# Reading a nanobody interface on an archaeal response regulator

The surface this nanobody covers is a largely hydrophobic patch on a response regulator from Euryarchaeota. One side is a helix with both nonpolar and acidic side chains, the other is a loop running into another helix, and strand residues lie between them.

Target sequence: MKKGGDAVNKRRVMVVEDDSAVLETVQIMLGDKYEIIPATNGEEAVKKYKMFKPDVVLMDVMMPVMDGVEATKEIKKIDPQAKIIGLTAYARKKGKELLDAGALEVVEKPFTRRQLIEVIEKYLE

Starting nanobody (VHH): EVQLVESGGGLVQAGGSLRLSCAASGSISDFYVRRWYRQAPGKQRELVASIYSSGRTNYVDSVKGRFTISRDNAENTLYLQMNSLKPEDTAVYYCWDLDIDYFAAQYWGQGTQVTVSS

Structure prediction before any mutation:
Amino acid sequence: MKKGGDAVNKRRVMVVEDDSAVLETVQIMLGDKYEIIPATNGEEAVKKYKMFKPDVVLMDVMMPVMDGVEATKEIKKIDPQAKIIGLTAYARKKGKELLDAGALEVVEKPFTRRQLIEVIEKYLE
Amino acid sequence: EVQLVESGGGLVQAGGSLRLSCAASGSISDFYVRRWYRQAPGKQRELVASIYSSGRTNYVDSVKGRFTISRDNAENTLYLQMNSLKPEDTAVYYCWDLDIDYFAAQYWGQGTQVTVSS
């Protein structure tokens, strides 16, 4: 059971991104507000979703092994209520595929810390 | 917006030295990490060296002891000192910056050619 201010308010956000340095900056950028669960590919993301049940998933579309569209479909099979936000430079075409797979919204890269927090908070209870 | 421009490449004999520079323009404060990559003809781009905001550095094994990454924050410039050059170091060299203020804001230079003749 979490107690106190920051620990009680830290929701879990899984970030799926293939570049480990980018994942490191996510911890720096968002780690003061959220518990960050990193995943470097779609297969890892599916496994960690089962294990940690994150409150929100930030899903990069373009990844090796299992892309973000496929990972979104698998996660939605596991949890139809999964809250998945797509992050992509290809919002027009790949964004539609991600939305069709069950993502709630797609946000184009790059974006500020404030913009990212705003979209995450939109889908938290 | 950040723009990166590499310079210092050229043709050099094996055993020689070159110093690459990467000038950054725009509003650049502290980056989390800055890197040099290289891409030889017909090969995948590979990481060569990194320098973190803390000053910590990392190198790919093939260049350890020969290459030195450094920076000059006052001039917003990243350097790669390349000593004891080998023909296998022949590649296009790219600088790369990762901004801490924007999520996934990666910036690439257009590259500078390094050719090491035997």

Numbering is sequential along each chain, so it does not follow Kabat or IMGT. All structures and binding changes here come from a computational model, and none has been observed experimentally.

At the start, the binder's Y32 in CDR1 and L98, I100 and Q106 in CDR3 lie along the target helix spanning A21 to L30. CDR3 residues 102 to 105 follow the target's K109 to T112 loop, with the binder's F103 reaching between loop and helix. In each round a script mutates the baseline, meaning the best design so far. All mutations are in the binder.

## Round 1: Y102L + A104Y

Together, the CDR3 mutations Y102L + A104Y are predicted to boost binding, and the pair becomes the baseline.

A104 reaches only the target's K109. Tyrosine keeps that contact and extends to E17, V22, V26, L87 and F111. At 102, leucine retains the target's T112 but gives up F111. Nearby, the binder's F103 trades L87 for L30 and R113, while Y32 picks up A21.

A large ring filling space that alanine leaves empty is a plausible explanation, although neither mutation is tested alone.

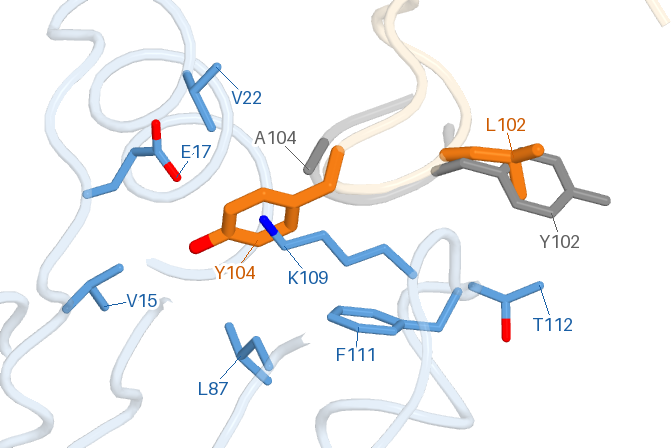
Y102L + A104Y near the target's V15, E17, V22, L87, K109, F111 and T112, with old side chains gray, new ones orange and target residues blue. Throughout, dashed lines are the polar contacts of just the one model drawn; a bond that most other predictions lack is treated as absent in the text.

## Round 2: I100M

I100M leaves predicted binding about the same, so isoleucine stays.

In CDR3, I100 rests against T25 and I28 on the target helix. The longer, more flexible methionine loses both and only grazes M29. The contacts do not explain why that costs so little, but the result suggests some tolerance here.

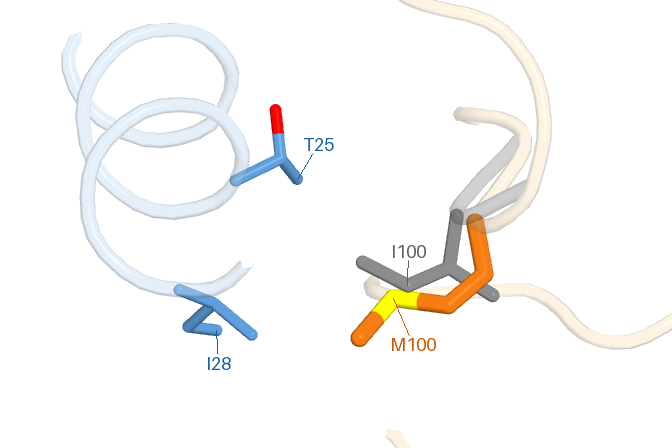
I100M beside the target's T25 and I28.

## Round 3: Y32L + D101W

Combining Y32L in CDR1 with D101W in CDR3 is predicted to diminish binding sharply. Neither is kept.

In the baseline, Y32 covers the target's A21, E24, T25 and I28 and hydrogen bonds to E24, whereas D101 just brushes M29. The model cannot place the mutant reliably, so there are no new contacts to compare. Leucine's side chain cannot make that hydrogen bond, and tryptophan adds considerable bulk while removing a charge. Either could be responsible.

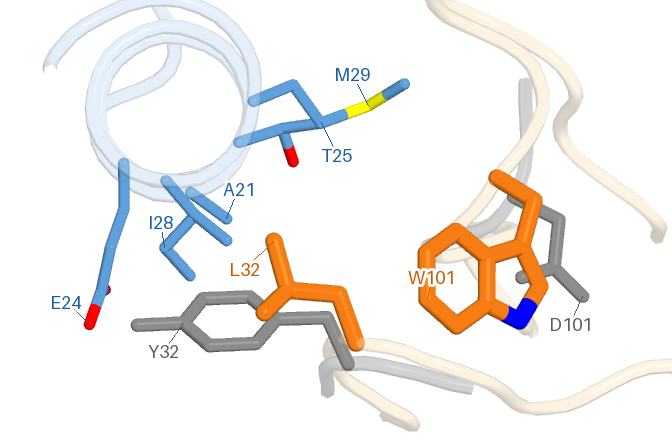
Y32L + D101W with the target's A21, E24, T25, I28 and M29.

## Round 4: L102I

With L102I, the model predicts essentially unchanged binding, and the baseline stands.

Leucine sits against the target's T112. Isoleucine lies against P110 and F111 instead, and the binder's Y104 loses V26. The two side chains have the same size and similar hydrophobicity, so they may simply offer equivalent ways to cover this loop.

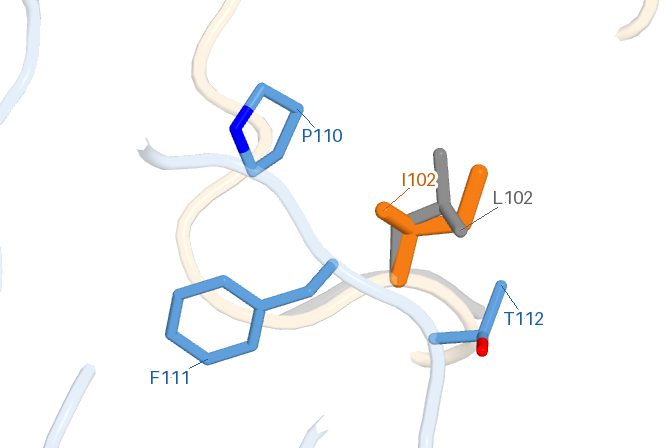
L102I next to the target's P110, F111 and T112.

## Round 5: R35I

R35I, in CDR1, is predicted to diminish binding severely and is discarded.

The baseline's R35 forms a salt bridge with D19, in the target loop just before the A21 helix. Isoleucine is shorter and uncharged, and with it the complex has no dependable modelled arrangement. The likely inference is that this charge pair helps anchor the nanobody.

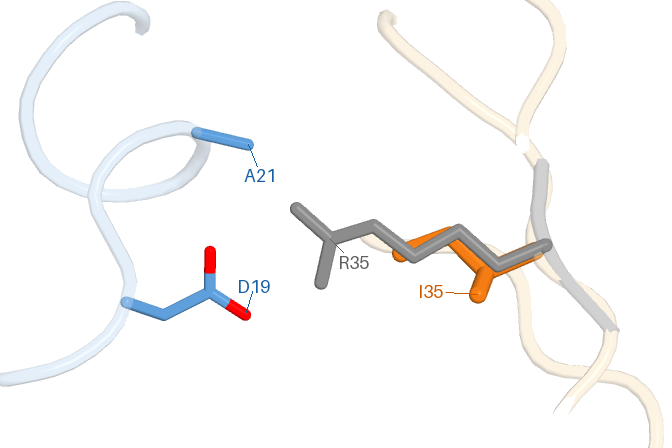
R35I near the target's D19 and A21, with the variant superimposed on the earlier design's pose.

## Round 6: F103L

The CDR3 mutation F103L is predicted to boost binding substantially, making this the new baseline.

Phenylalanine touches the target's V26, M29, L30, F111, T112, R113 and L116. Leucine keeps V26, M29 and L116, along with the backbone-to-backbone hydrogen bond to F111. Elsewhere, the binder's L102 gains P110 and Y104 loses E17.

A smaller footprint does not by itself explain the gain. Perhaps leucine fits this hydrophobic pocket more comfortably than a rigid ring does. Touching more residues is not necessarily fitting better.

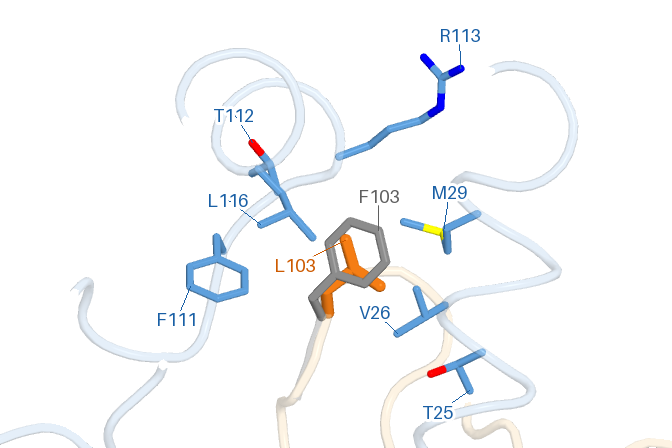
F103L among the target's T25, V26, M29, F111, T112, R113 and L116.

## Round 7: L103V

Changing the same position again, L103V is predicted to diminish binding. Leucine is retained.

Valine preserves the backbone hydrogen bond to the target's F111 and the contacts with M29 and L116, but it no longer reaches V26. The binder's Q106 gains a contact with V22. Taken with the previous round, this suggests a preferred size and shape, with phenylalanine too bulky and valine too short.

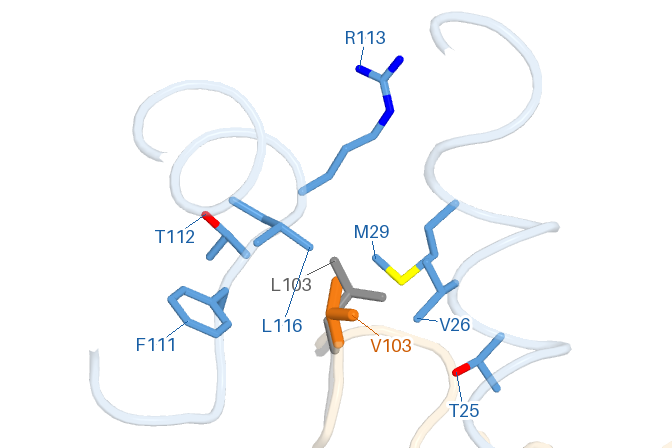
L103V with the target's T25, V26, M29, F111, T112, R113 and L116.

## Round 8: L98T

L98T is predicted to diminish binding by a wide margin, so it is dropped.

This CDR3 leucine nestles against A21, V22 and T25 near the beginning of the target helix. With threonine, the model finds no trustworthy binding arrangement. A shorter side chain bearing a hydroxyl probably covers that mostly nonpolar surface poorly.

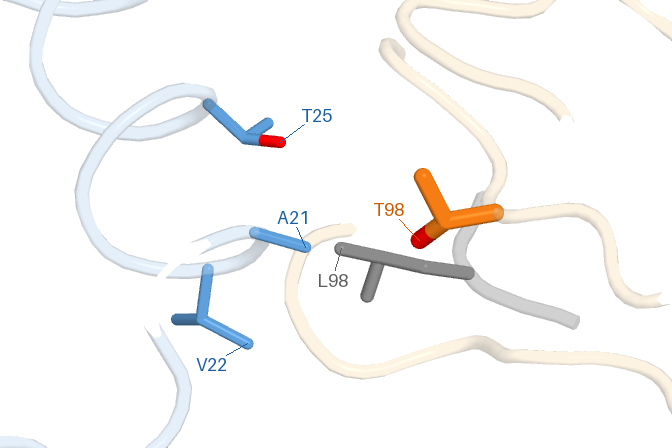
L98T beside the target's A21, V22 and T25.

## Round 9: R35H

For R35H, the prediction is greatly diminished binding, and arginine stays.

The salt bridge to the target's D19 gives way to a glancing contact. Histidine is polar, but it is shorter than arginine and mostly neutral at physiological pH. Alongside R35I, this suggests that polarity is not enough and that the position needs reach, positive charge or both.

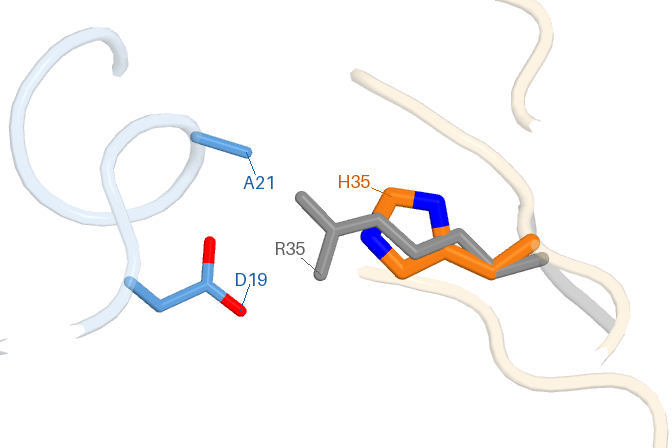
R35H near the target's D19 and A21.

## Round 10: R35S + L98Y

The double mutation R35S + L98Y is predicted to diminish binding heavily and is not carried forward.

It replaces both the salt bridge partner of the target's D19 and the leucine that covers A21, V22 and T25. The resulting pose is too uncertain to interpret. Given the other substitutions at 35, serine could account for the loss alone, so we cannot tell whether 98 accepts an aromatic ring.

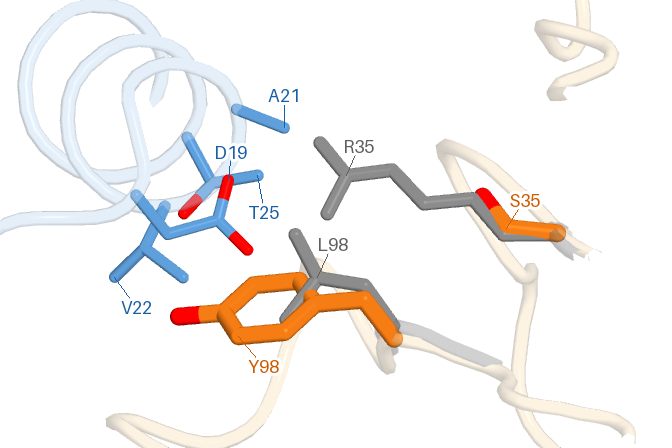
R35S + L98Y, overlaid on the earlier design's pose, with the target's D19, A21, V22 and T25.

## Round 11: L102V

L102V makes no appreciable difference to predicted binding, and the baseline keeps leucine.

By now L102 lies along the target's P110, F111 and T112, while valine reaches only P110. Since isoleucine is also neutral, the precise side-chain fit here seems to matter little. Compare neighboring position 103, where the same leucine-to-valine change carries a predicted cost.

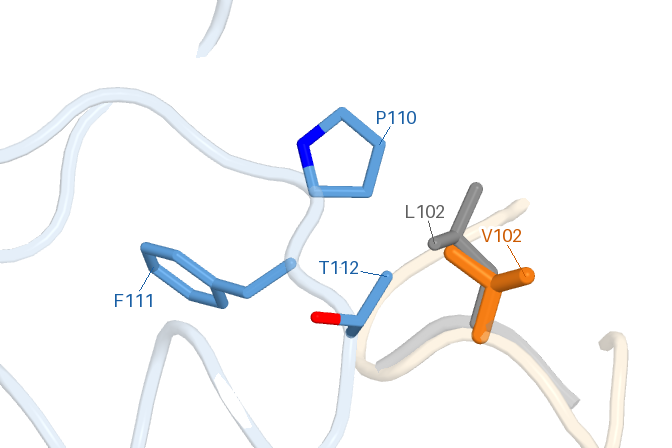
L102V alongside the target's P110, F111 and T112.

## Round 12: D99H

D99H, in CDR3, is predicted to boost binding and joins the baseline.

Aspartate only skims the target's T25, and histidine has no persistent contact with the target. The differences appear in its neighbors: the binder's I100 gains M29, L103 gains L30, and A105 loses P110.

The effect therefore looks indirect. Histidine may shift how CDR3 settles, or removing a negative charge may help near a surface carrying D19 and E24. The contacts cannot distinguish these ideas.

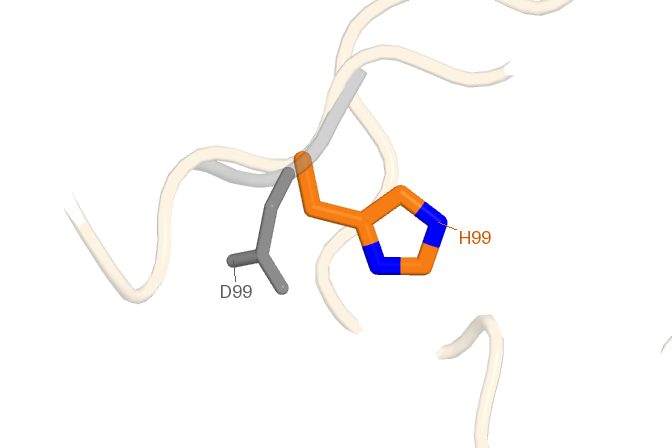
D99H, with no target residue close enough to be drawn.

## Round 13: Y32H + L103M

Y32H + L103M is predicted to diminish binding markedly, and both mutations are set aside.

Histidine at 32 still hydrogen bonds to the target's E24 and touches T25, but it loses tyrosine's snug fit against E24 and I28. Methionine at 103 keeps all of leucine's contacts, including the backbone hydrogen bond, and adds T112 and R113. Meanwhile, the binder's I100 loses I28 and M29.

Reduced coverage of the helix could explain the result. So could a poorer fit at 103, since methionine's footprint matches that of the less favorable phenylalanine. This round cannot separate the two.

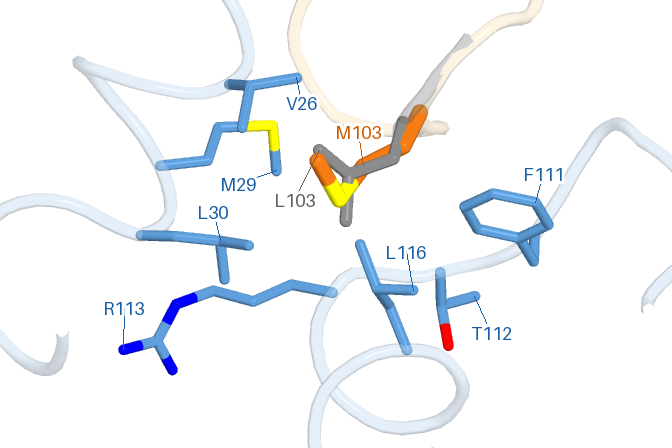
L103M among the target's V26, M29, L30, F111, T112, R113 and L116.

## Round 14: R56K

Predicted binding is about level after R56K, so the baseline does not change.

Neither arginine nor lysine makes a lasting target contact from this CDR2 position. A neutral result is unsurprising for a swap that preserves charge and has no direct partner.

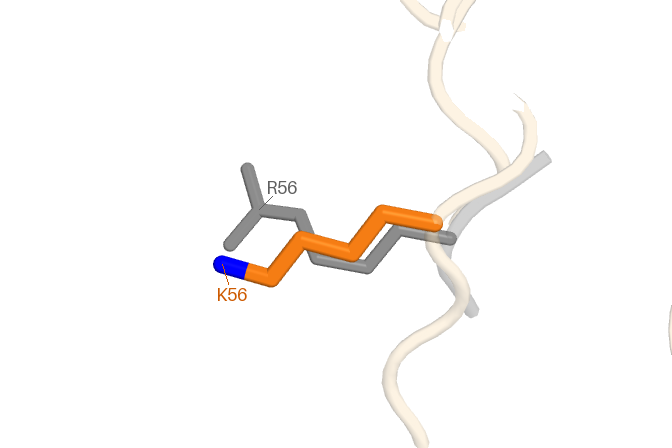
R56K, with no target residue near enough to appear.

## Round 15: Y52F + L98N

Pairing Y52F in CDR2 with L98N in CDR3 is predicted to diminish binding steeply. The baseline is kept.

Y52 makes only marginal contact with the target's A21 and E24, while L98 sits firmly against A21, V22 and T25. The mutant cannot be positioned with confidence. Polar asparagine is the likelier cause, given the result with L98T, but removing the hydroxyl of Y52 is not tested separately.

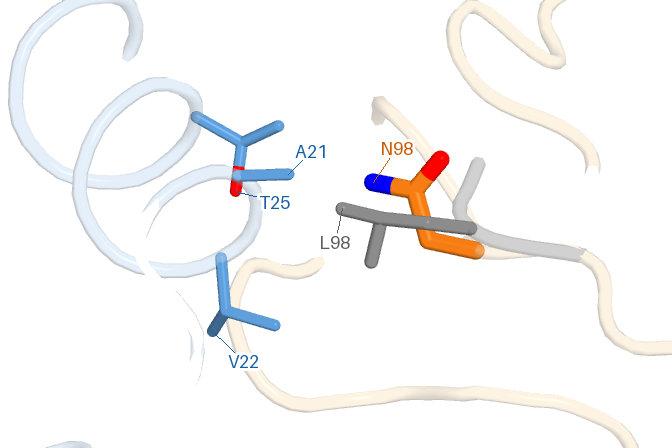
L98N by the target's A21, V22 and T25, with the variant laid over the earlier design's pose.

## The resulting design

The best design is the round 12 baseline, carrying D99H + Y102L + F103L + A104Y. It is predicted to bind far better than the starting nanobody, and its interface is modelled with confidence.

Final sequence: EVQLVESGGGLVQAGGSLRLSCAASGSISDFYVRRWYRQAPGKQRELVASIYSSGRTNYVDSVKGRFTISRDNAENTLYLQMNSLKPEDTAVYYCWDLHIDLLYAQYWGQGTQVTVSS

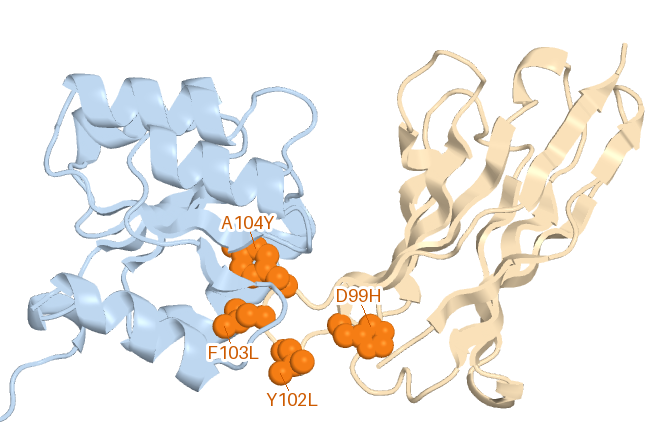
The whole final complex, with the target pale blue, the binder pale orange and side chains that differ from the start as orange spheres.

## What this target wants from a binder

The predictions favor a hydrophobic CDR3 fitted between the target's helix and loop. Leucine is the preferred residue tested at binder position 103, where it meets V26, M29, L30, F111 and L116 while its backbone hydrogen bonds to F111. Beside it, Y104 covers V22, V26, L87, K109 and F111, though its benefit is only seen together with Y102L.

Along the helix and the loop before it, the model favors a nonpolar leucine at 98 against A21, V22 and T25, and arginine at 35 to pair with D19. Tyrosine at 32 supplies both surface coverage and a hydrogen bond to E24 and looks worth keeping, although it is only replaced in double mutants. Histidine is preferred to aspartate at 99, apparently indirectly.

There is more freedom at 100 (isoleucine or methionine), 102 (leucine, isoleucine or valine) and 56 (arginine or lysine). The predictions argue against giving up the D19 salt bridge, putting a small polar residue at 98, or replacing leucine at 103 with either bulky phenylalanine or short valine.